Q: How does a small helical binder grip a site made largely of loops, where amides and charged groups surround a few nonpolar side chains? The target is a tail completion protein, and the binder has 76 residues.

Target: MVMRFDSLSKNVVNVMKTLSNNQGLLQLLVNDVDNPFDPNLPVINPANVINPKHQLCRIKPYPFDVEATETNGSFIRVYYNYGDLDESEVISETTLHIDIVVAKELWLIKGEMIRPYEIMARVIDMVGKRAVGNGIKLKMSGFQHLAVNTKFDAVRITSEYMTVEV

Starting binder: MTFEEILEKLKDADLDELEELYIEALKVGSNGKGTISEEAEQKAKQLVKYLRKLGEPEDNARDIISSDIRVLKSEQ

This is the structural model for those sequences.
Amino acid sequence: MVMRFDSLSKNVVNVMKTLSNNQGLLQLLVNDVDNPFDPNLPVINPANVINPKHQLCRIKPYPFDVEATETNGSFIRVYYNYGDLDESEVISETTLHIDIVVAKELWLIKGEMIRPYEIMARVIDMVGKRAVGNGIKLKMSGFQHLAVNTKFDAVRITSEYMTVEV
Amino acid sequence: MTFEEILEKLKDADLDELEELYIEALKVGSNGKGTISEEAEQKAKQLVKYLRKLGEPEDNARDIISSDIRVLKSEQ
Repeated sequence: MVMRFDSLSKNVVNVMKTLSNNQGLLQLLVNDVDNPFDPNLPVINPANVINPKHQLCRIKPYPFDVEATETNGSFIRVYYNYGDLDESEVISETTLHIDIVVAKELWLIKGEMIRPYEIMARVIDMVGKRAVGNGIKLKMSGFQHLAVNTKFDAVRITSEYMTVEV
Repeated sequence: MTFEEILEKLKDADLDELEELYIEALKVGSNGKGTISEEAEQKAKQLVKYLRKLGEPEDNARDIISSDIRVLKSEQ
């Protein structure tokens, strides 16, 4: 239930690292082709996908720029939208956004799949059904479609940190 | 065996079963019926061997292979 201020950064970084540890999710983010799962495509190094200095960076800890229309791709943004403090001045409640932002031309892929929905399913499996870090778990409360700009639309997952089981 | 039956069995497959099921799916998806080339079979074996060497968790390997099989099924 209670989160310390010195855990804010670590908790987001743990979510980002957990998301990067799934090759199928990385394929959806990096491979801008009709079959992102094609076994002939190169294996993706997870460290590159969360490295802000790497050309394959796709997962970042801040909102997507609504004015970004020059770059094609698929991206995940993980950040706090809201936090509340209790009487002890510790974080008693937080809202974490996981935004799945995909260029509209990349939405429909082969296999009767829609790229942002395939990404969302894997995000929920990895960080919504399992512990992230020291027994902290995300409760997924819902998702919504966002119109971002002329090039991108998004799916936003709204979540919150669950109490640690003792 | 159908694509649906293969995809169902993949949910619990280990890496050895995953290889067998992937090869079976390639055969089901072959033009005509029943066989694939030795080259296609070796590529499938090399992919599974590579996923094993990479240390990819079995759940993630199943996800990759099942997703490619869903693409193959959709093209029938």

A: It has to cover nonpolar surface while finding partners for the polar groups it takes out of water. Every structure and binding effect here is computed, not measured. Each variant is built on the running best and compared with it.

Q: In the binder, Lys11 has no steady target contact, and Leu47 rests on target Pro39. What do Lys11Asp and Leu47Lys do?

A: By the model, the variant is about as likely to bind, so the start remains the running best. Its placement is too uncertain for contacts to explain why.

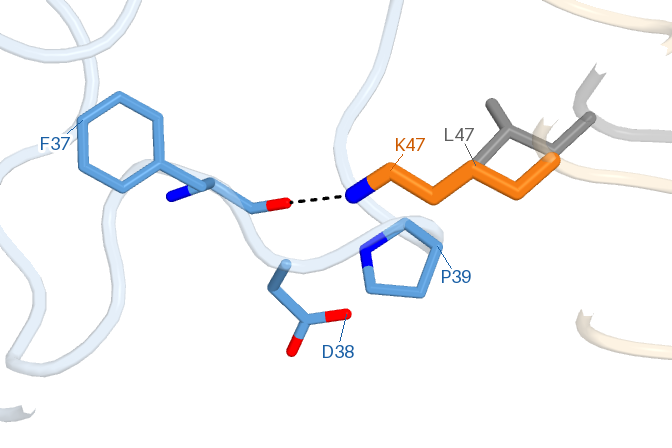
Leu47Lys near target Phe37, Asp38 and Pro39, with the old side chain gray, the new one orange and target residues blue. In every panel, a dashed line is a polar contact in that particular model; the text counts only contacts that most of the models share.

Q: What about Leu47His with Arg70Pro? Arg70 forms a salt bridge with target Glu118, but also lies near the like charge of target Arg122.

A: The model rates this pair less likely to bind and gives no reliable pose. Proline cannot keep the bridge and may distort helix 4, though neither replacement is isolated.

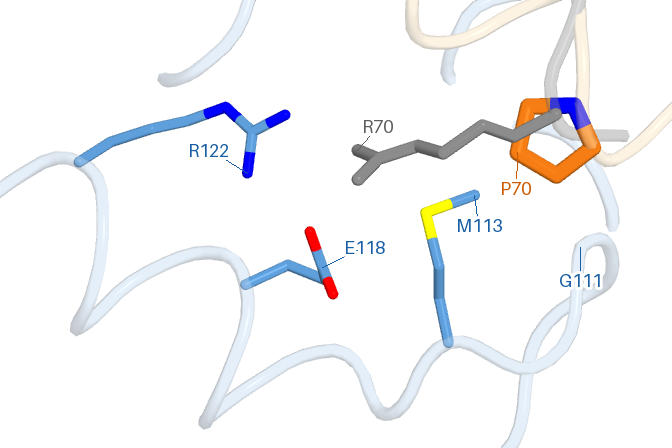
Arg70Pro overlaid on the earlier pose, near target Glu118 and Arg122.

Q: Val71 sits against target Asn35, Lys110 and Gly111. How does Val71Leu fare?

A: Binding is predicted to be less likely. The new contacts are uncertain, but the longer leucine may fit poorly against these loops.

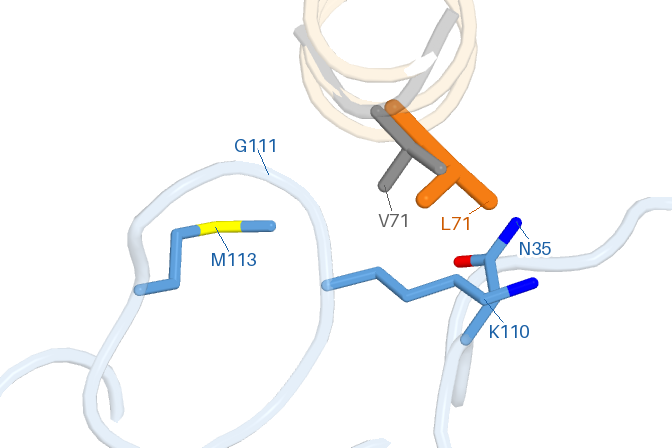
Val71Leu overlaid on the earlier pose, near target Asn35, Lys110 and Gly111.

Q: And Ala44Val with Leu47Trp, in helix 3? Ala44 has no consistent partner, while Leu47 touches target Pro39.

A: This variant is far more likely to bind, by the model, and becomes the running best. Val44 meets target Pro39, and Trp47 reaches target Val43. Together they plausibly cover more nonpolar surface.

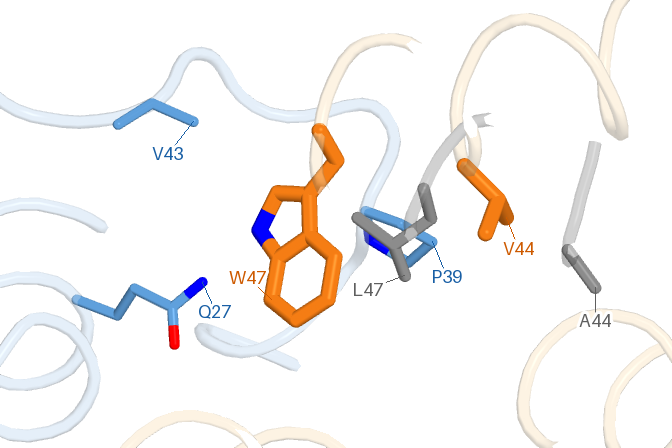
Leu47Trp and Ala44Val with target Gln27, Pro39 and Val43.

Q: Glu56, in a binder loop, touches target Gln23 and hydrogen-bonds to its backbone. What follows from Glu56Asn?

A: The model finds it more likely to bind, so it is carried forward. Asn56 makes no steady contact, but binder Asn60 takes up both interactions with Gln23. The shorter, neutral side chain may leave Asn60 room to settle there.

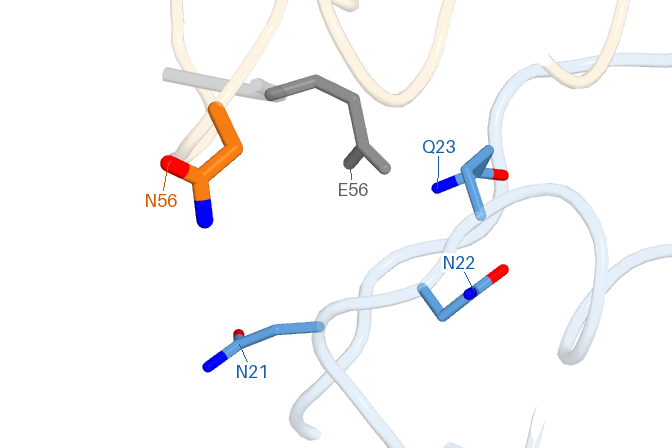
Glu56Asn beside target Asn21, Asn22 and Gln23.

Q: Asn60 now bonds to the backbone of target Asn21 and Gln23, and binder Ile64 lies against target Gln23, Gly24, Gln27 and Phe37. What of Asn60Tyr with Ile64Asn?

A: Binding becomes far less likely in the model. Tyr60 still touches Gln23 but loses the backbone bonds. Asn64 bonds to Gln27 and the Phe37 backbone, apparently too little to repay the lost bonds and nonpolar packing.

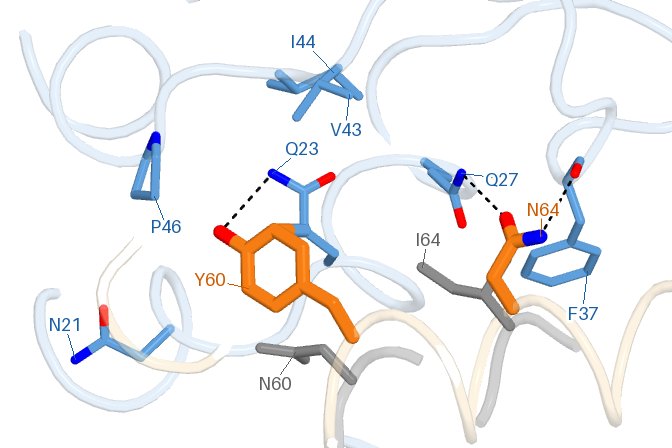
Asn60Tyr and Ile64Asn with target Asn21, Gln23, Gln27 and Phe37.

Q: Trp47 leans on target Val43. What happens with Trp47Ala?

A: The predicted likelihood of binding hardly changes, and Trp47 stays. Ala47 loses touch with the target, while binder Lys43, Val44 and Tyr50 pick up contacts that may compensate. The large ring seems dispensable in this background.

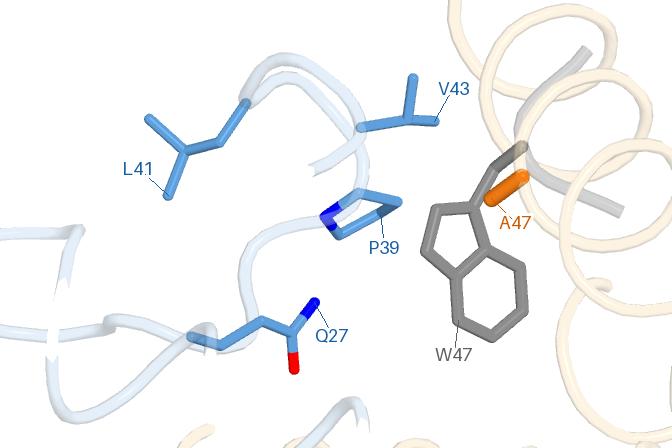
Trp47Ala near target Pro39, Leu41 and Val43.

Q: Ser67, in helix 4, touches target Phe37 and hydrogen-bonds to target Arg122. How about Ser67Asn?

A: By the model, it is far less likely to bind. Asn67 keeps both interactions, so they do not explain the drop. Elsewhere, binder Tyr22 loses its bond to the Phe37 backbone, suggesting that extra bulk unsettles the surrounding fit.

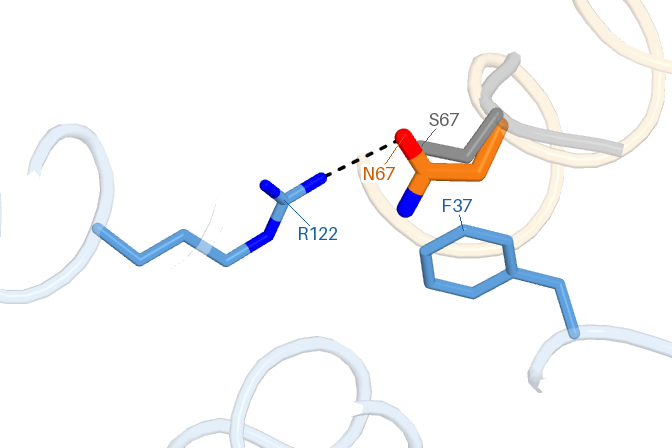
Ser67Asn with target Phe37 and Arg122.

Q: Suppose Leu26Met accompanies Val71Leu. Leu26, in helix 2, touches target Pro39, and Val71 meets target Asn35 and Lys110.

A: That variant is predicted to be far less likely to bind. Met26 lets go of Pro39, while Leu71 adds target Phe37 and Met113 to its neighbors. Given the earlier Val71Leu result, crowding is plausible, though Met26 may also contribute.

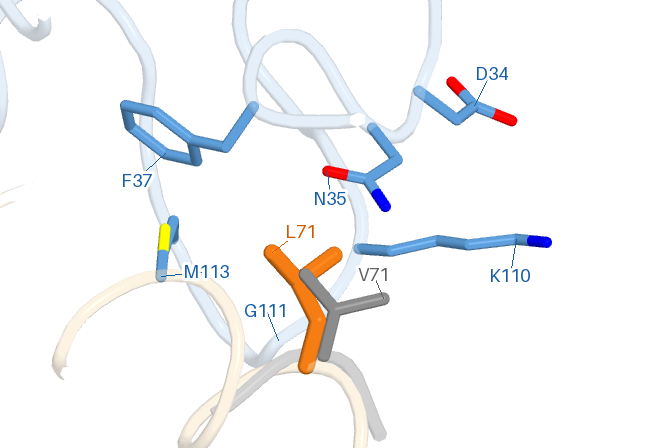
Val71Leu among target Asn35, Phe37, Lys110 and Met113.

Q: Binder loop residue Leu54 rests on target Pro46, and Asp63 in helix 4 forms a salt bridge with target Arg122. What do Leu54Tyr and Asp63Trp give?

A: A design far less likely to bind, by the model. Tyr54 keeps the Pro46 contact, and Trp63 lies against target Ala121, Arg122 and Asp125. Losing the charge pair is a likely cost, but the two effects cannot be separated.

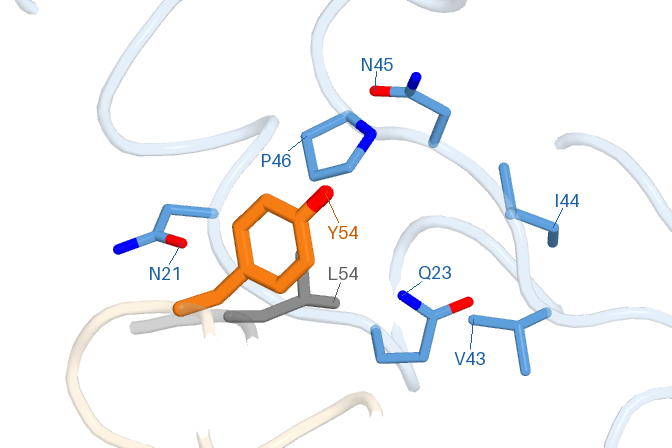
Leu54Tyr near target Gln23, Val43 and Pro46.

Q: Arg70 lies along target Met113 while pairing with target Glu118. What does Arg70Tyr do?

A: It makes binding far less likely in the model. Tyr70 only grazes target Gly111. A rigid, neutral ring presumably cannot supply arginine's combination of reach and positive charge.

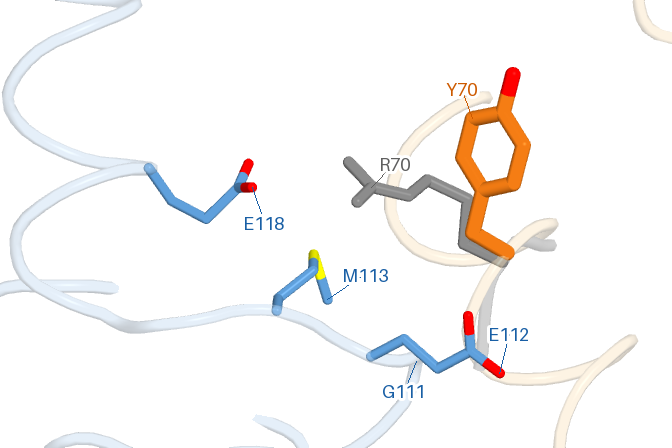
Arg70Tyr with target Gly111, Met113 and Glu118.

Q: And Tyr22Ile with Ser74Asp? Tyr22 bonds to the backbone of target Phe37 and touches target Pro39. Ser74 sits on target Gly111 and bonds to its backbone.

A: The model judges this far less likely to bind. The binder shifts, and Ile22 has no steady partner. Asp74 keeps serine's contacts but puts a negative charge near target Glu112. Either repulsion or the lost tyrosine contacts could be responsible.

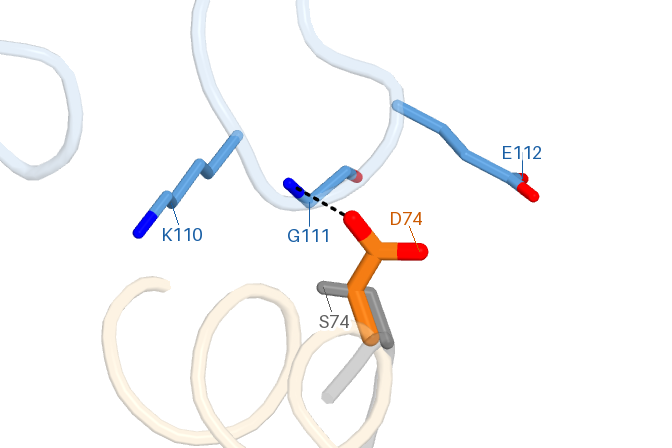
Ser74Asp beside target Lys110, Gly111 and Glu112.

Q: In helix 3, Ala40 lacks a steady contact and Tyr50 touches target Val43. How do Ala40Leu and Tyr50Gln fare?

A: The pair is more likely to bind, by the model, and joins the running best. Leu40 brushes target Pro39 and Asn40, and Gln50 still meets Val43. Such small contact changes leave the gain unexplained.

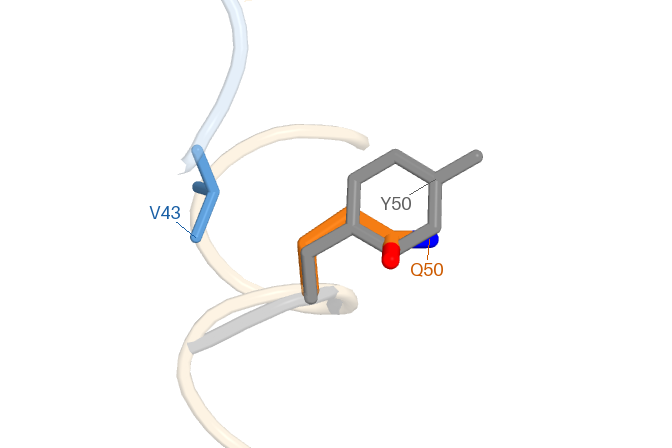
Tyr50Gln beside target Val43.

Q: What about Tyr22Phe with Asn60Phe? Both old residues bond to the target backbone, Tyr22 at Phe37 and Asn60 at Asn21 and Gln23.

A: Binding is far less likely, the model predicts. Phe22 stays on target Pro39, and Phe60 lies against target Asn21, Asn22 and Gln23. Neither ring can form the old hydrogen bonds, and packing alone seems a poor substitute.

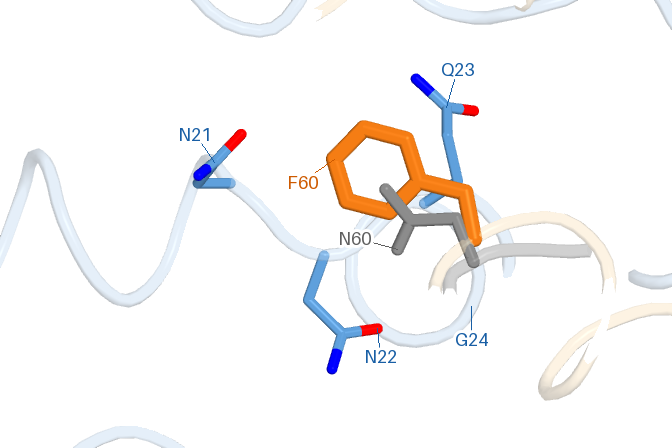
Asn60Phe with target Asn21, Asn22 and Gln23.

Q: Take Asn60Glu with Ser67Asn, starting from those same Asn60 bonds and from Ser67's contacts with target Phe37 and Arg122.

A: This combination is far less likely to bind in the model. Glu60 keeps a backbone bond to target Gln23 but loses the one to Asn21, perhaps because a carboxylate cannot donate a hydrogen bond. Asn67 retains serine's partners, yet that replacement was costly alone, so glutamate's share is unclear.

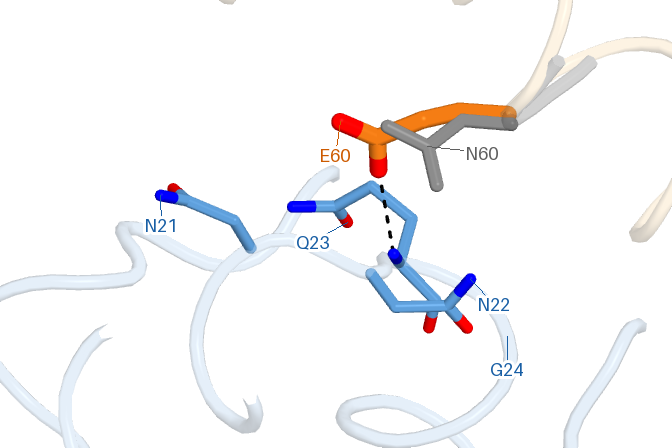
Asn60Glu near target Asn21, Asn22 and Gln23.

Q: With Ser67 still against target Phe37 and Arg122, what does Ser67Tyr do?

A: By the model, it leaves the design far less likely to bind. The ring touches target Phe37, Met113 and Arg122, but the Arg122 hydrogen bond disappears, as does binder Ser74's bond to target Gly111. Together with Ser67Asn, this suggests a space suited to a small side chain.

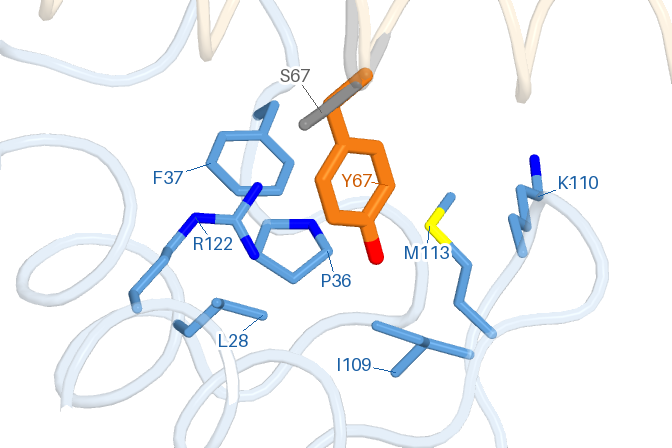
Ser67Tyr among target Phe37, Met113 and Arg122.

Q: Asp68 bonds to target Asn35 and touches target Phe37, while Glu75 forms a salt bridge with target Lys110. What of Asp68Leu with Glu75Gln?

A: The variant is about equally likely to bind, by the model, and is not carried forward. Leu68 meets target Pro39, and Gln75 only skims Lys110. New packing may offset the lost polar contacts, or those contacts may contribute little.

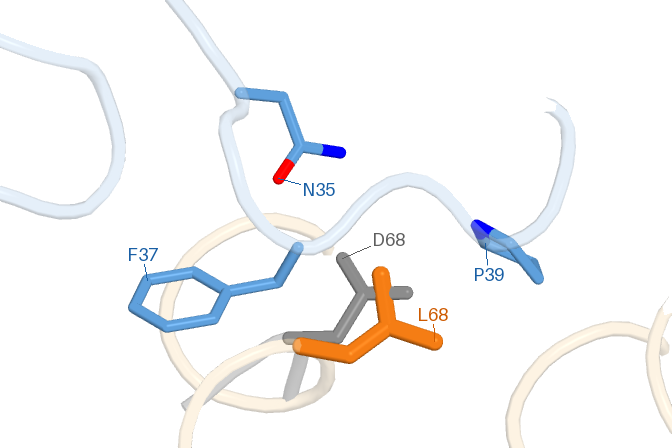
Asp68Leu with target Asn35, Phe37 and Pro39.

Q: Which design ranks highest overall?

A: The one carrying Ala40Leu, Ala44Val, Leu47Trp, Tyr50Gln and Glu56Asn. By the model, it is far more likely to bind than the start, and its interface is predicted with confidence.

Final binder: MTFEEILEKLKDADLDELEELYIEALKVGSNGKGTISEELEQKVKQWVKQLRKLGNPEDNARDIISSDIRVLKSEQ

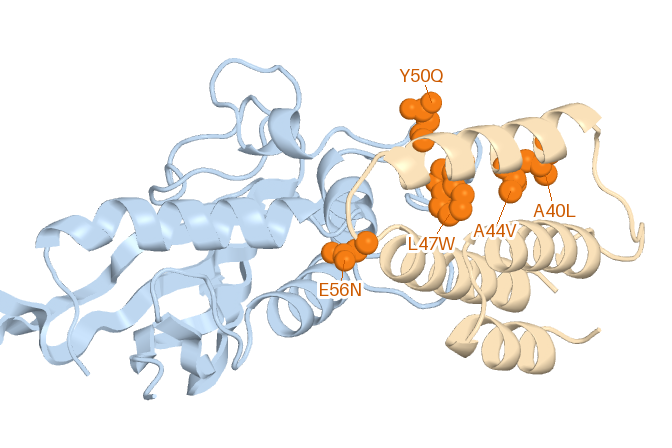
The final complex, with the target pale blue, the binder pale orange and side chains that differ from the start as orange spheres.

Q: So what does this target want from a binder?

A: The predictions favor a closely fitted helix 4. The clearest evidence is for a small serine at 67, beside target Phe37 and Arg122, for arginine at 70, paired with target Glu118, and for valine over leucine at 71. Paired replacements support, less directly, Asn60 and Tyr22 bonding to the target backbone, Asp63 facing target Arg122, nonpolar Ile64 and an uncharged Ser74.

Around target Pro39 and Val43, they favor coverage by helix 3, with more freedom in the side chains at 47 and 50. In the binder loop, asparagine is preferred to glutamate at 56. They argue against enlarging 67 or 71, placing negative charge near target Glu112, and trading the polar side chains at 60, 63 or 70 for aromatic rings, even when a ring touches more of the target.